The starting design was a 120-residue nanobody set against an AAA family ATPase from an uncultured Rikenella species, possibly just one domain of that protein. All the structures and binding effects described here came from prediction, and none from experiments at the bench.

Target sequence: MIHRTLEDKLRQLATKYPFVTITGPRQSGKSTLAEMTFPDYHRVSLEDLDNRAFAAEDPRGFIATYPARTIIDEVQRVPSLLSYLQTHADRERQTGMYILTGSQNTELMEAVDQS

Starting nanobody: QVQLQESGGGLVQAGGSLRLSCAASGSYVDYFDIDWDRQAPGKQRELVATIYKNGGINYADSVKGRFTISRDNAKNTVYLQMNSLKPEDTAVYYCNALDMRSPRKPTIYWGQGTQVTVSS

Here is the predicted structure of the unmutated complex.
């Protein structure tokens, strides 16, 4: 019994699973929670049009730039990236590779469930 | 899509009571472990109460005996009954649902939060 915070719960999930997904309303603090919990992770937001274009047009290059320990914000902006992330995670068999956040995630959840 | 909506917050005098609601749509509340967390300004987010999908319940020591978590599957809602409120309970209260049904992709669904302010 040591999880006094949601941060502790997130850390525990990241030790067991390659992805942890946080979904909720815009401005709900989910990106801030991820950043506070994993301060040494790389952070890349797909709200940024350059990042979005990179992920969409060259997903293998995007993954080569961010191969693990990365927070990807608003991942629903590039739903196709999810399949590439899943394939990469299946091959690497590591935990805590990605923390994914999304605001409207019907497409995200469907894509994630399909793999 | 799964969404959680908190309600029931407000301003209340010390010693008073409030009931918070966490209404789910897009799925069923008994599929998830549901937490109530709170965050006061400048403080870490703290777990308040959990109801597990199997019905087990846990409370933080600071609220034990004063707060009661419950689940109404027919209304698809989890409640937090808060009695004997203290100024120290002032915070934004969030419900979170942990979905473990996807075998390798745990998902936390997070609500917007509802403000509780307890005046002395």
């Amino acid at each position: 019994m040591i999880h006094r915070t949601l941060e502790d719960k997130l850390r525990q999930l990241a030790t067991k699973y390659p992805f942890v997904t946080i979904t909720g309303p815009r401005q709900s603090g989910k990106s801030t929670l991820a950043e506070m919990t994993f301060p040494d992770y790389h952070r890349v937001s797909l709200e940024d049009l350059d990042n979005r274009a990179f992920a969409a047009e060259d997903p293998r290059g995007f993954i080569a730039t961010y191969p693990a320990r990365t927070i990807i914000d608003e991942v629903q902006r590039v739903p196709s990236l999810l399949s590439y992330l899943q394939t990469h995670a299946d091959r690497e068999r590591q935990t805590g590779m990605y923390i994914l956040t999304g605001s409207q995630n019907t497409e995200l959840m469907e894509a994630v469930d399909q793999s | 899509q799964v969404q959680l909506q908190e309600s029931g917050g407000g301003l209340v005098q010390a010693g008073g009571s409030l009931r918070l609601s966490c209404a789910a749509s897009g799925s069923y509340v008994d599929y998830f472990d549901i937490d109530w967390d709170r965050q006061a300004p400048g403080k870490q987010r703290e777990l308040v109460a959990t109801i597990y999908k199997n019905g087990g319940i846990n409370y933080a020591d600071s609220v034990k005996g004063r707060f009661t978590i419950s689940r109404d599957n027919a209304k698809n809602t989890v409640y937090l009954q808060m009695n004997s409120l203290k100024p120290e309970d002032t915070a934004v209260y969030y419900c979170n649902a942990l979905d473990m049904r996807s075998p390798r992709k745990p998902t936390i669904y997070w609500g917007q939060g509802t403000q509780v302010t307890v005046s002395s």

Residues are numbered sequentially along each chain, without an antibody numbering scheme. The nanobody laid the end of its CDR3 alongside a target strand, with Pro106, Ile108 and framework Trp110 hydrogen bonding, backbone to backbone, with the target's Thr21 and Thr23. Pro106 and Ile108 also reached a neighboring target helix, at Leu13 and Leu10 respectively, while Trp110 nestled among the target's Ile22, Gly29, Lys30 and Leu33. Asp35 in CDR1 formed a salt bridge with target Lys9, and framework Leu47 held on to target Arg4.

Each step introduced a mutation into the template, meaning the best design up to that point, and was judged against it.

## Step 1: Tyr109→Ser

Predicted binding after Tyr109→Ser, in CDR3, was about the same, and the template was kept. The tyrosine had rested against the target's Met109, whereas the serine hydrogen bonded to target Thr23. A small polar contact apparently made up for the lost hydrophobic one.

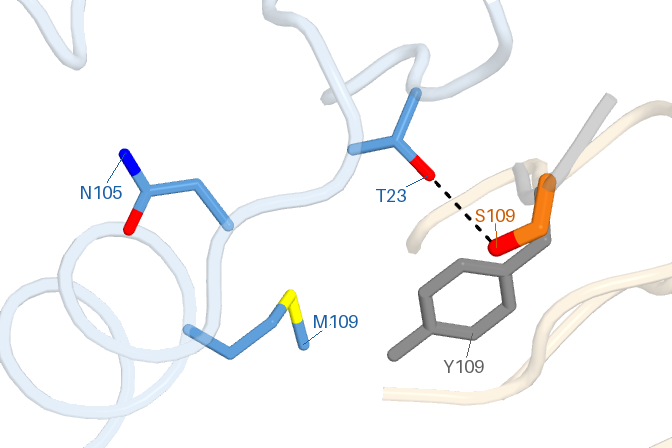
Tyr109→Ser, with the old side chain in gray, the new one in orange, and target Thr23, Asn105 and Met109 in blue. These views use one predicted model apiece and draw its polar contacts as dashes; only those that persist from model to model count as bonds in the text.

## Step 2: Arg104→Gly

Arg104→Gly was predicted to favor complex formation, and this design became the template. The CDR3 arginine had only grazed the target's Tyr17, Pro18 and Asp90. Glycine kept a faint touch on Tyr17, and the nanobody's Pro106 gained contact with target Val20. Shedding a long, charged side chain that did little work may have let the loop settle against the strand.

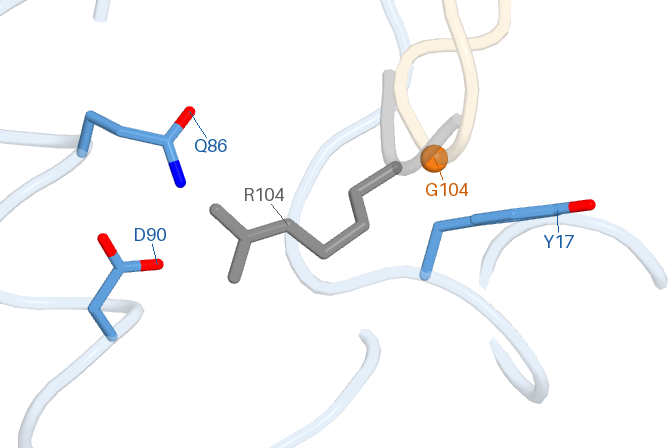
Arg104→Gly near target Tyr17, Gln86 and Asp90.

## Step 3: Ile108→Leu

Incorporating Ile108→Leu reduced the expected affinity, so isoleucine stayed. The backbone bonds to target Thr21 and Thr23 survived, but the side chain left target Leu10 for Leu6 and Ile22. The nanobody's Leu98 and Tyr109 picked up contacts, while its Leu47 lost target Arg4. Since the two side chains are isomers, shape probably mattered here, and isoleucine's branching at the beta carbon also suits a strand.

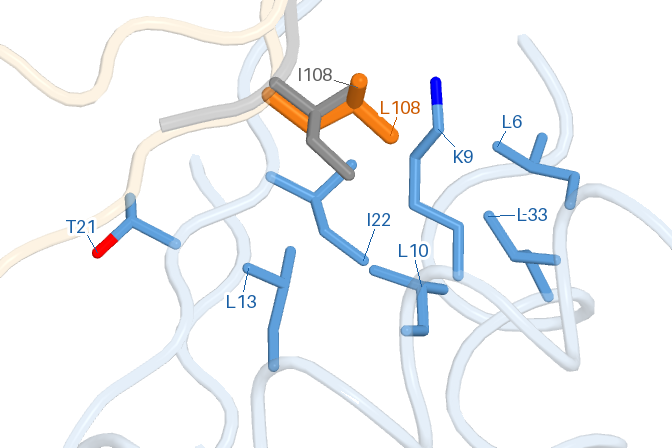
Ile108→Leu among target residues including Leu6, Leu10, Leu13 and Ile22.

## Step 4: Asn58→Phe

Under Asn58→Phe, modelled affinity went down, and the mutation was dropped. This CDR2 asparagine had no consistent partner on the target. The new ring lay against target His3, which also formed a hydrogen bond with the nanobody's Tyr52, but Leu47 of the nanobody lost both its backbone bond and its packing with target Arg4. Accommodating the ring may have pulled the target's N-terminal segment out of a better position.

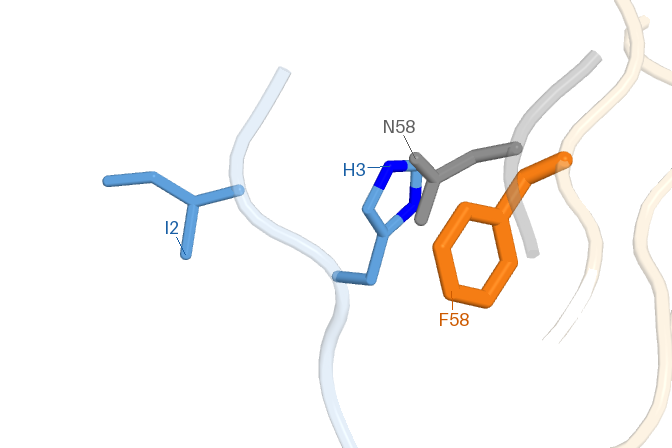
Asn58→Phe beside target Ile2 and His3.

## Step 5: Asp99→Pro

Predicted binding after Asp99→Pro was far weaker, and the template stood. The aspartate, in CDR3, had made no lasting contact with the target, yet with proline the complex could not be modelled with confidence. Proline restricts the backbone and removes its amide hydrogen, so it may have disturbed the loop's shape, though there were no reliable contacts to check this against.

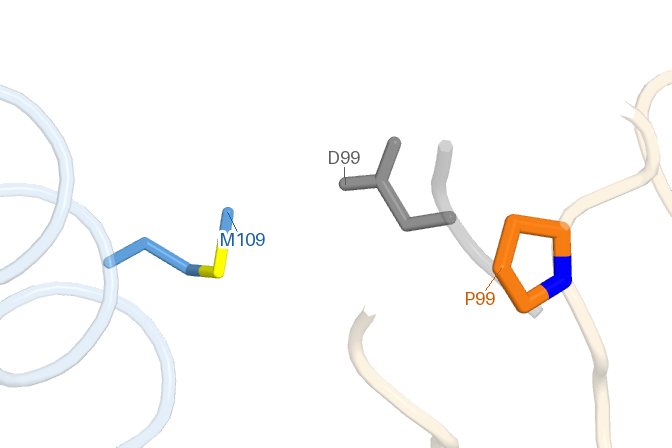
Asp99→Pro, shown with target Met109.

## Step 6: Ile108→Val

Ile108→Val was predicted to disfavor complex formation and was not kept. Valine preserved the backbone pairing with target Thr21 and Thr23 but lost the contact with Leu10. It shares isoleucine's beta branch and is one carbon shorter, which suggests that suiting the strand was not enough: the side chain also had to reach the helix.

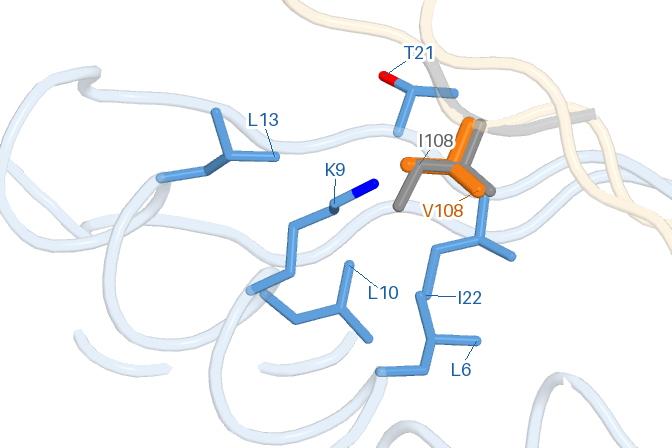
Ile108→Val with nearby target residues including Leu10, Leu13, Thr21 and Ile22.

## Step 7: Tyr109→Trp

Incorporating Tyr109→Trp left the expected affinity essentially unaltered, so tyrosine remained. In this template the tyrosine merely brushed target Thr23. Tryptophan sat against it more fully, and the nanobody's Leu98 gained contacts with target Lys9 and Leu13, to no net benefit. With serine and tryptophan both tolerated, this side chain seemed to matter little.

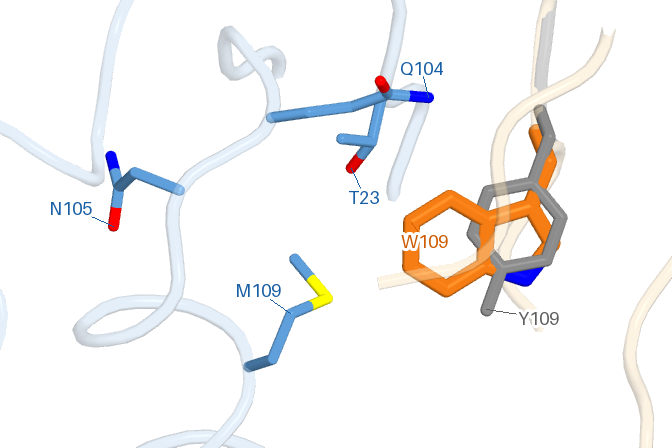
Tyr109→Trp near target Thr23, Gln104, Asn105 and Met109.

## Step 8: Asp99→Phe

Under Asp99→Phe, computed affinity fell sharply, and the mutation was discarded. Neither residue engaged the target consistently. Elsewhere, the nanobody's Arg101 came against target Met109 and Asp113, its Leu98 met Leu13, and its Trp110 lost Gly29. Those shifts hardly explain so large a drop. Taken with the proline result, they suggest that the aspartate helped organize CDR3 itself.

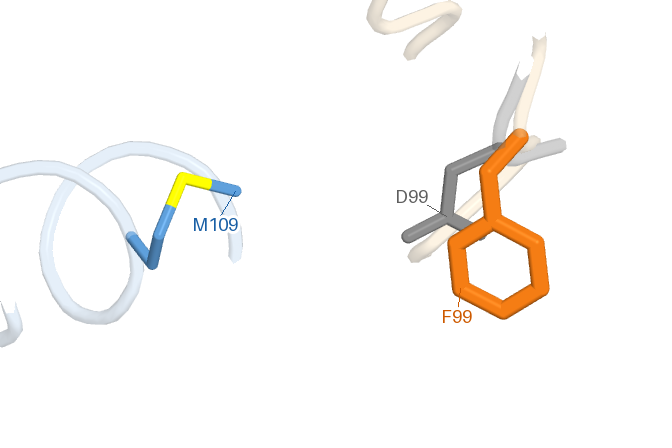
Asp99→Phe, shown with target Met109.

## Step 9: Lys105→Met

Predicted binding improved after Lys105→Met, which joined Gly104 in the new template. Although the lysine had bonded to target Val112 and Ser115 in the starting design, by now it only skimmed Gln86. Methionine settled against the target's Phe19, Leu82 and Gln86. The nanobody's Gly104 also gained a backbone hydrogen bond with Phe19, while its Pro106 let go of Val20. A flexible, uncharged side chain probably suited this largely hydrophobic patch and helped extend the strand pairing.

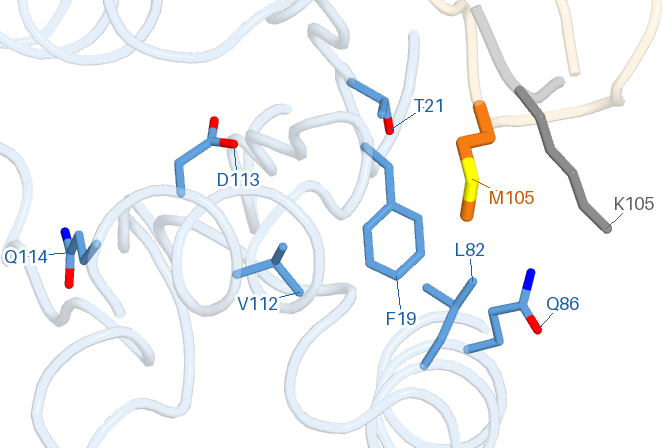
Lys105→Met with surrounding target residues including Phe19, Leu82, Gln86 and Val112.

## Step 10: Pro106→Tyr

Pro106→Tyr was predicted to disfavor complex formation strongly, and the template was unchanged. Tyrosine retained proline's contacts with target Leu13, Tyr17 and Thr21, and even added a hydrogen bond to Tyr17. Its neighbors paid for this: the nanobody's Met100 lost Tyr17, Gly104 lost its bond to Phe19, and Met105 moved from Gln86 to Val112. The ring was probably too bulky for the space and pried the loop away.

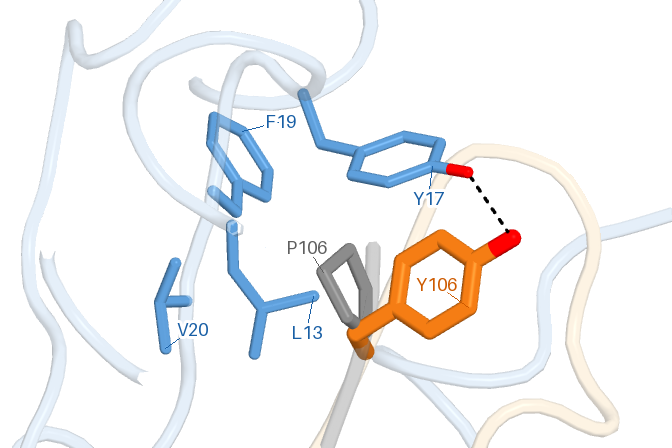
Pro106→Tyr beside target Leu13, Tyr17, Phe19 and Val20.

## Step 11: Thr107→Leu

Incorporating Thr107→Leu greatly reduced the expected affinity, so threonine stayed. It had rested on target Thr21, and leucine spread further, to Thr23 and Met109. However, the backbone bond between the nanobody's Gly104 and target Phe19 disappeared, and Met105 again traded Gln86 for Val112. Wedging leucine against this surface may have shifted the paired strand, costing more than the extra packing returned.

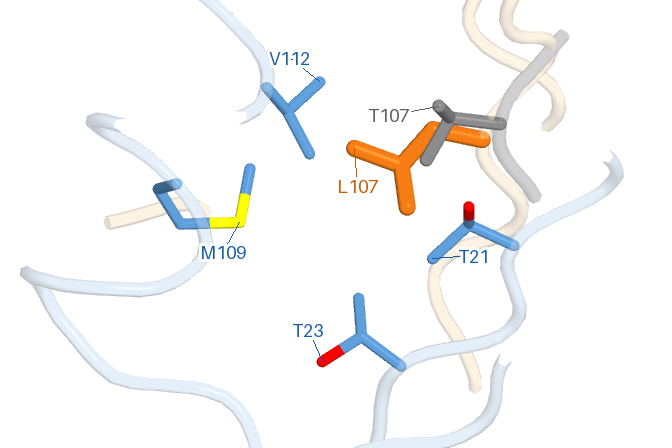
Thr107→Leu among target Thr21, Thr23, Met109 and Val112.

## Step 12: Pro106→Ala

Under Pro106→Ala, modelled affinity went up, and alanine was carried into the template. It kept the contacts with target Leu13 and Tyr17 and the backbone bond to Thr21, and added a backbone bond to Phe19. The nanobody's Met105 exchanged target Gln86 for Thr21. Unlike proline, alanine has an amide hydrogen to donate, and it likely helped by supplying one without the bulk of tyrosine.

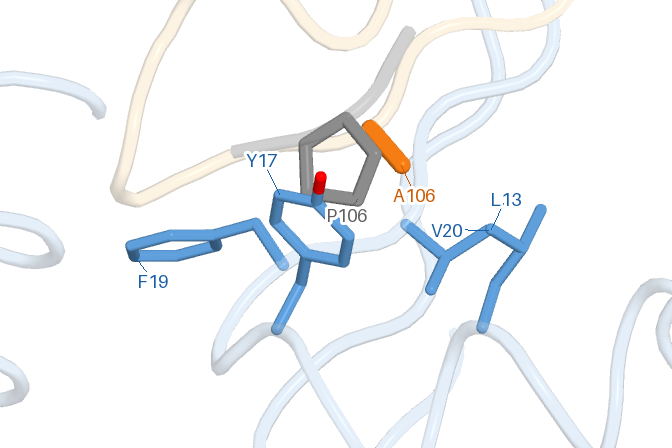
Pro106→Ala beside target Leu13, Tyr17, Phe19 and Val20.

## Step 13: Ile108→Ala

Predicted binding after Ile108→Ala was much weaker, and the mutation was rejected. In this template isoleucine touched both Leu10 and Leu13 of the target, and alanine reached neither, although the backbone pairing held. The changes spread, with the nanobody's Leu47, Asn58 and Trp110 losing target Thr5, Ile2 and Gly29 respectively, and only Arg45 and Trp110 finding new partners. Alanine presumably left a hydrophobic cavity, a more severe version of valine's shortfall.

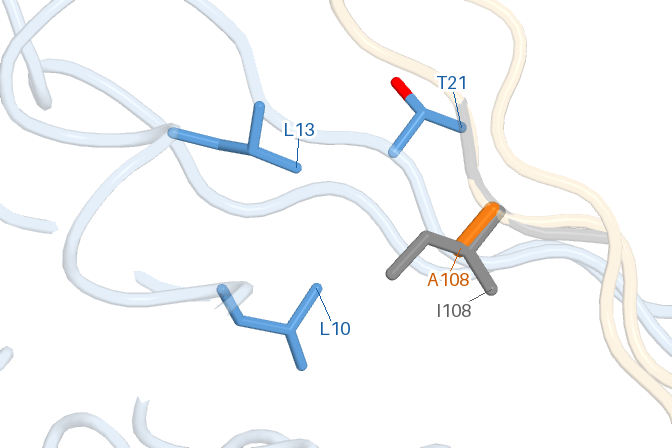
Ile108→Ala with target Leu10, Leu13 and Thr21.

## Step 14: Asn58→Glu

Asn58→Glu was predicted to leave complex formation largely unaffected, so asparagine was retained. By this stage it lay against target Ile2, and glutamate touched Met1 instead. Swapping one contact at the tip of the target chain for another appeared to matter little, and this flexible polar residue did not dislodge the nanobody's Leu47 as phenylalanine had.

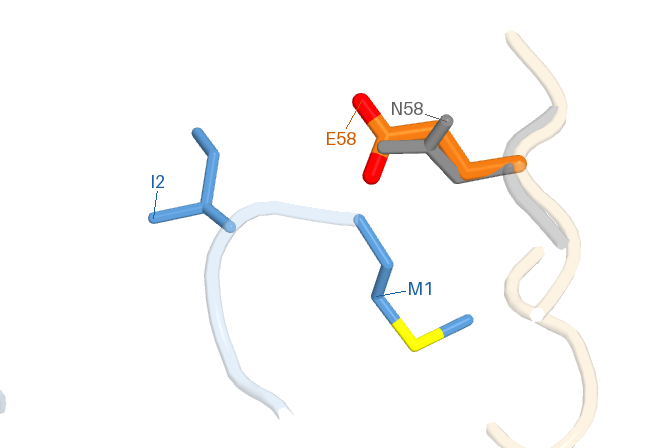
Asn58→Glu next to target Met1 and Ile2.

## Step 15: Met100→Trp

Incorporating Met100→Trp cut the expected affinity steeply, and methionine stayed. This CDR3 side chain had fitted against target Tyr17, whereas tryptophan made only glancing contact with Tyr17 and Leu13. The rigid indole probably could not follow the surface as methionine did, so the larger residue ended up packing less well.

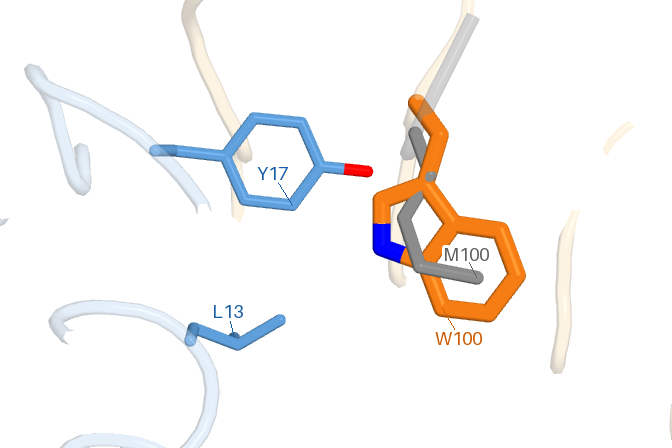
Met100→Trp near target Leu13 and Tyr17.

## Step 16: Tyr59→Ser

Under Tyr59→Ser, computed affinity held roughly steady, and the template did not change. The CDR2 tyrosine had been only just within reach of target Ile2, and serine had no regular partner. At the rim of the interface, there was apparently little to lose.

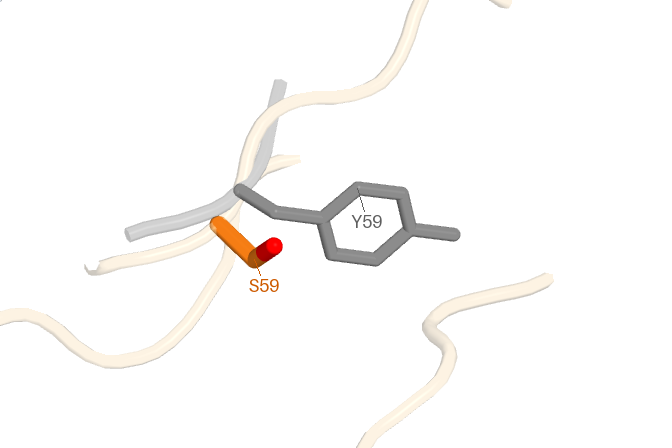
Tyr59→Ser, with no target residue close enough to be drawn.

## Step 17: Gly104→Leu

Predicted binding after Gly104→Leu was much as before, and glycine was kept. Both residues made the same backbone hydrogen bond with target Phe19, and the leucine side chain added nothing. As leucine was tolerated, the earlier gain at this position probably owed more to removing arginine than to glycine's small size or flexibility.

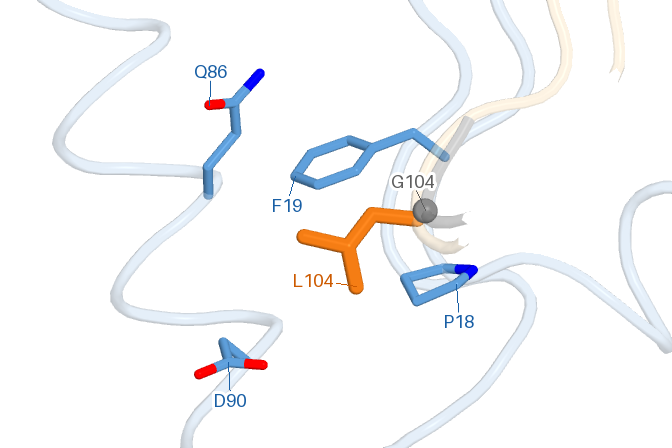
Gly104→Leu near target Pro18, Phe19, Gln86 and Asp90.

## Step 18: Thr107→Arg

Thr107→Arg was predicted to make little difference to complex formation and was not adopted. Threonine's packing against target Thr21 gave way to light touches on Thr21 and Asp113, with no salt bridge. Size alone therefore seems an unlikely explanation for leucine's result here. Arginine's flexible chain may have turned toward solvent, while leucine pressed into the target.

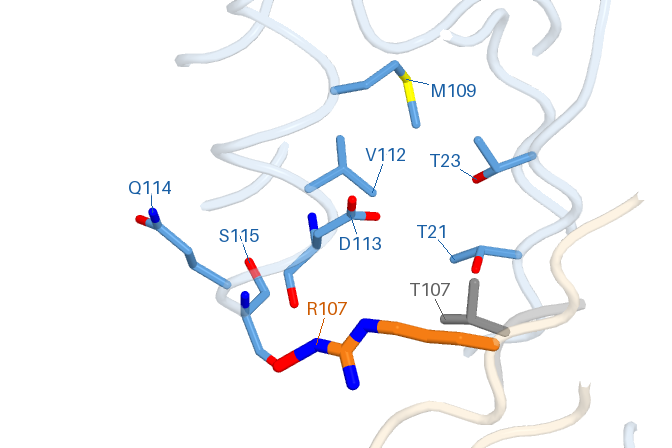
Thr107→Arg with nearby target residues including Thr21, Met109, Val112 and Asp113.

## Step 19: Ala106→Phe

Incorporating Ala106→Phe drastically lowered the expected affinity, so alanine remained. It had fitted against target Leu13 and Tyr17 while its backbone paired with Phe19 and Thr21. With phenylalanine, no trustworthy arrangement of the complex emerged. Together with the tyrosine result, this pointed to a site too tight for an aromatic ring.

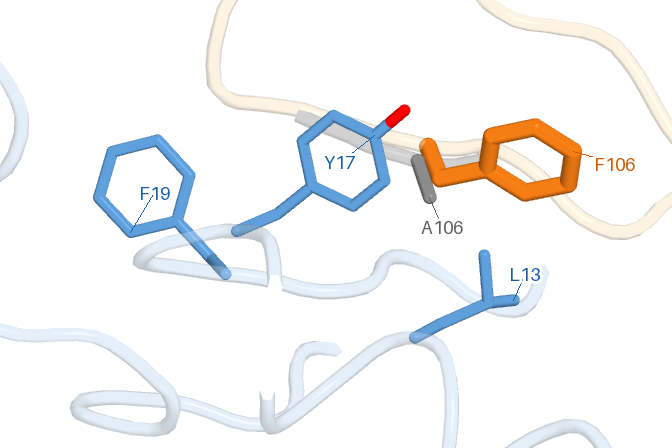
Ala106→Phe beside target Leu13, Tyr17 and Phe19.

## The final design and what the target wants

The best design was the one from step 12, carrying Arg104→Gly, Lys105→Met and Pro106→Ala. It was predicted to bind far better than the starting nanobody, and its interface was modelled with confidence.

Final nanobody: QVQLQESGGGLVQAGGSLRLSCAASGSYVDYFDIDWDRQAPGKQRELVATIYKNGGINYADSVKGRFTISRDNAKNTVYLQMNSLKPEDTAVYYCNALDMRSPGMATIYWGQGTQVTVSS

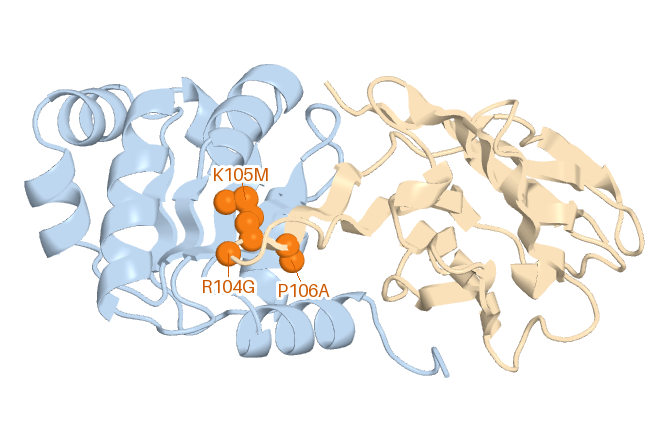
The whole final complex, with the target in pale blue, the nanobody in pale orange, and the side chains that differ from the start as orange spheres.

The predictions favor a binder that pairs its backbone with the target strand from Phe19 to Thr23, here through nanobody positions 104, 106, 108 and 110. Along that stretch, they favor glycine or leucine at 104, and a flexible hydrophobic residue such as methionine at 105 to cover target Phe19, Thr21 and Val112. Position 106 did best with alanine, which is small and has a free backbone amide. Position 108 preferred isoleucine, reaching target Leu10 and Leu13, to every alternative tried.

Around this core, the models support keeping the nanobody's Met100 against target Tyr17, and its Asp99 despite the lack of direct contact. The nanobody's Trp110 and its Asp35 salt bridge to target Lys9 were present in both the starting and final designs, though neither was tested by mutation. Nanobody positions 59 and 109 were forgiving, and 58 and 107 accepted the polar replacements tried.

The predictions argue against aromatic rings at nanobody positions 58, 99, 100 and 106, proline at 99, leucine at 107, and a shorter or differently branched side chain at 108. Extra side-chain contacts did not pay when they came at the expense of backbone hydrogen bonds to the target.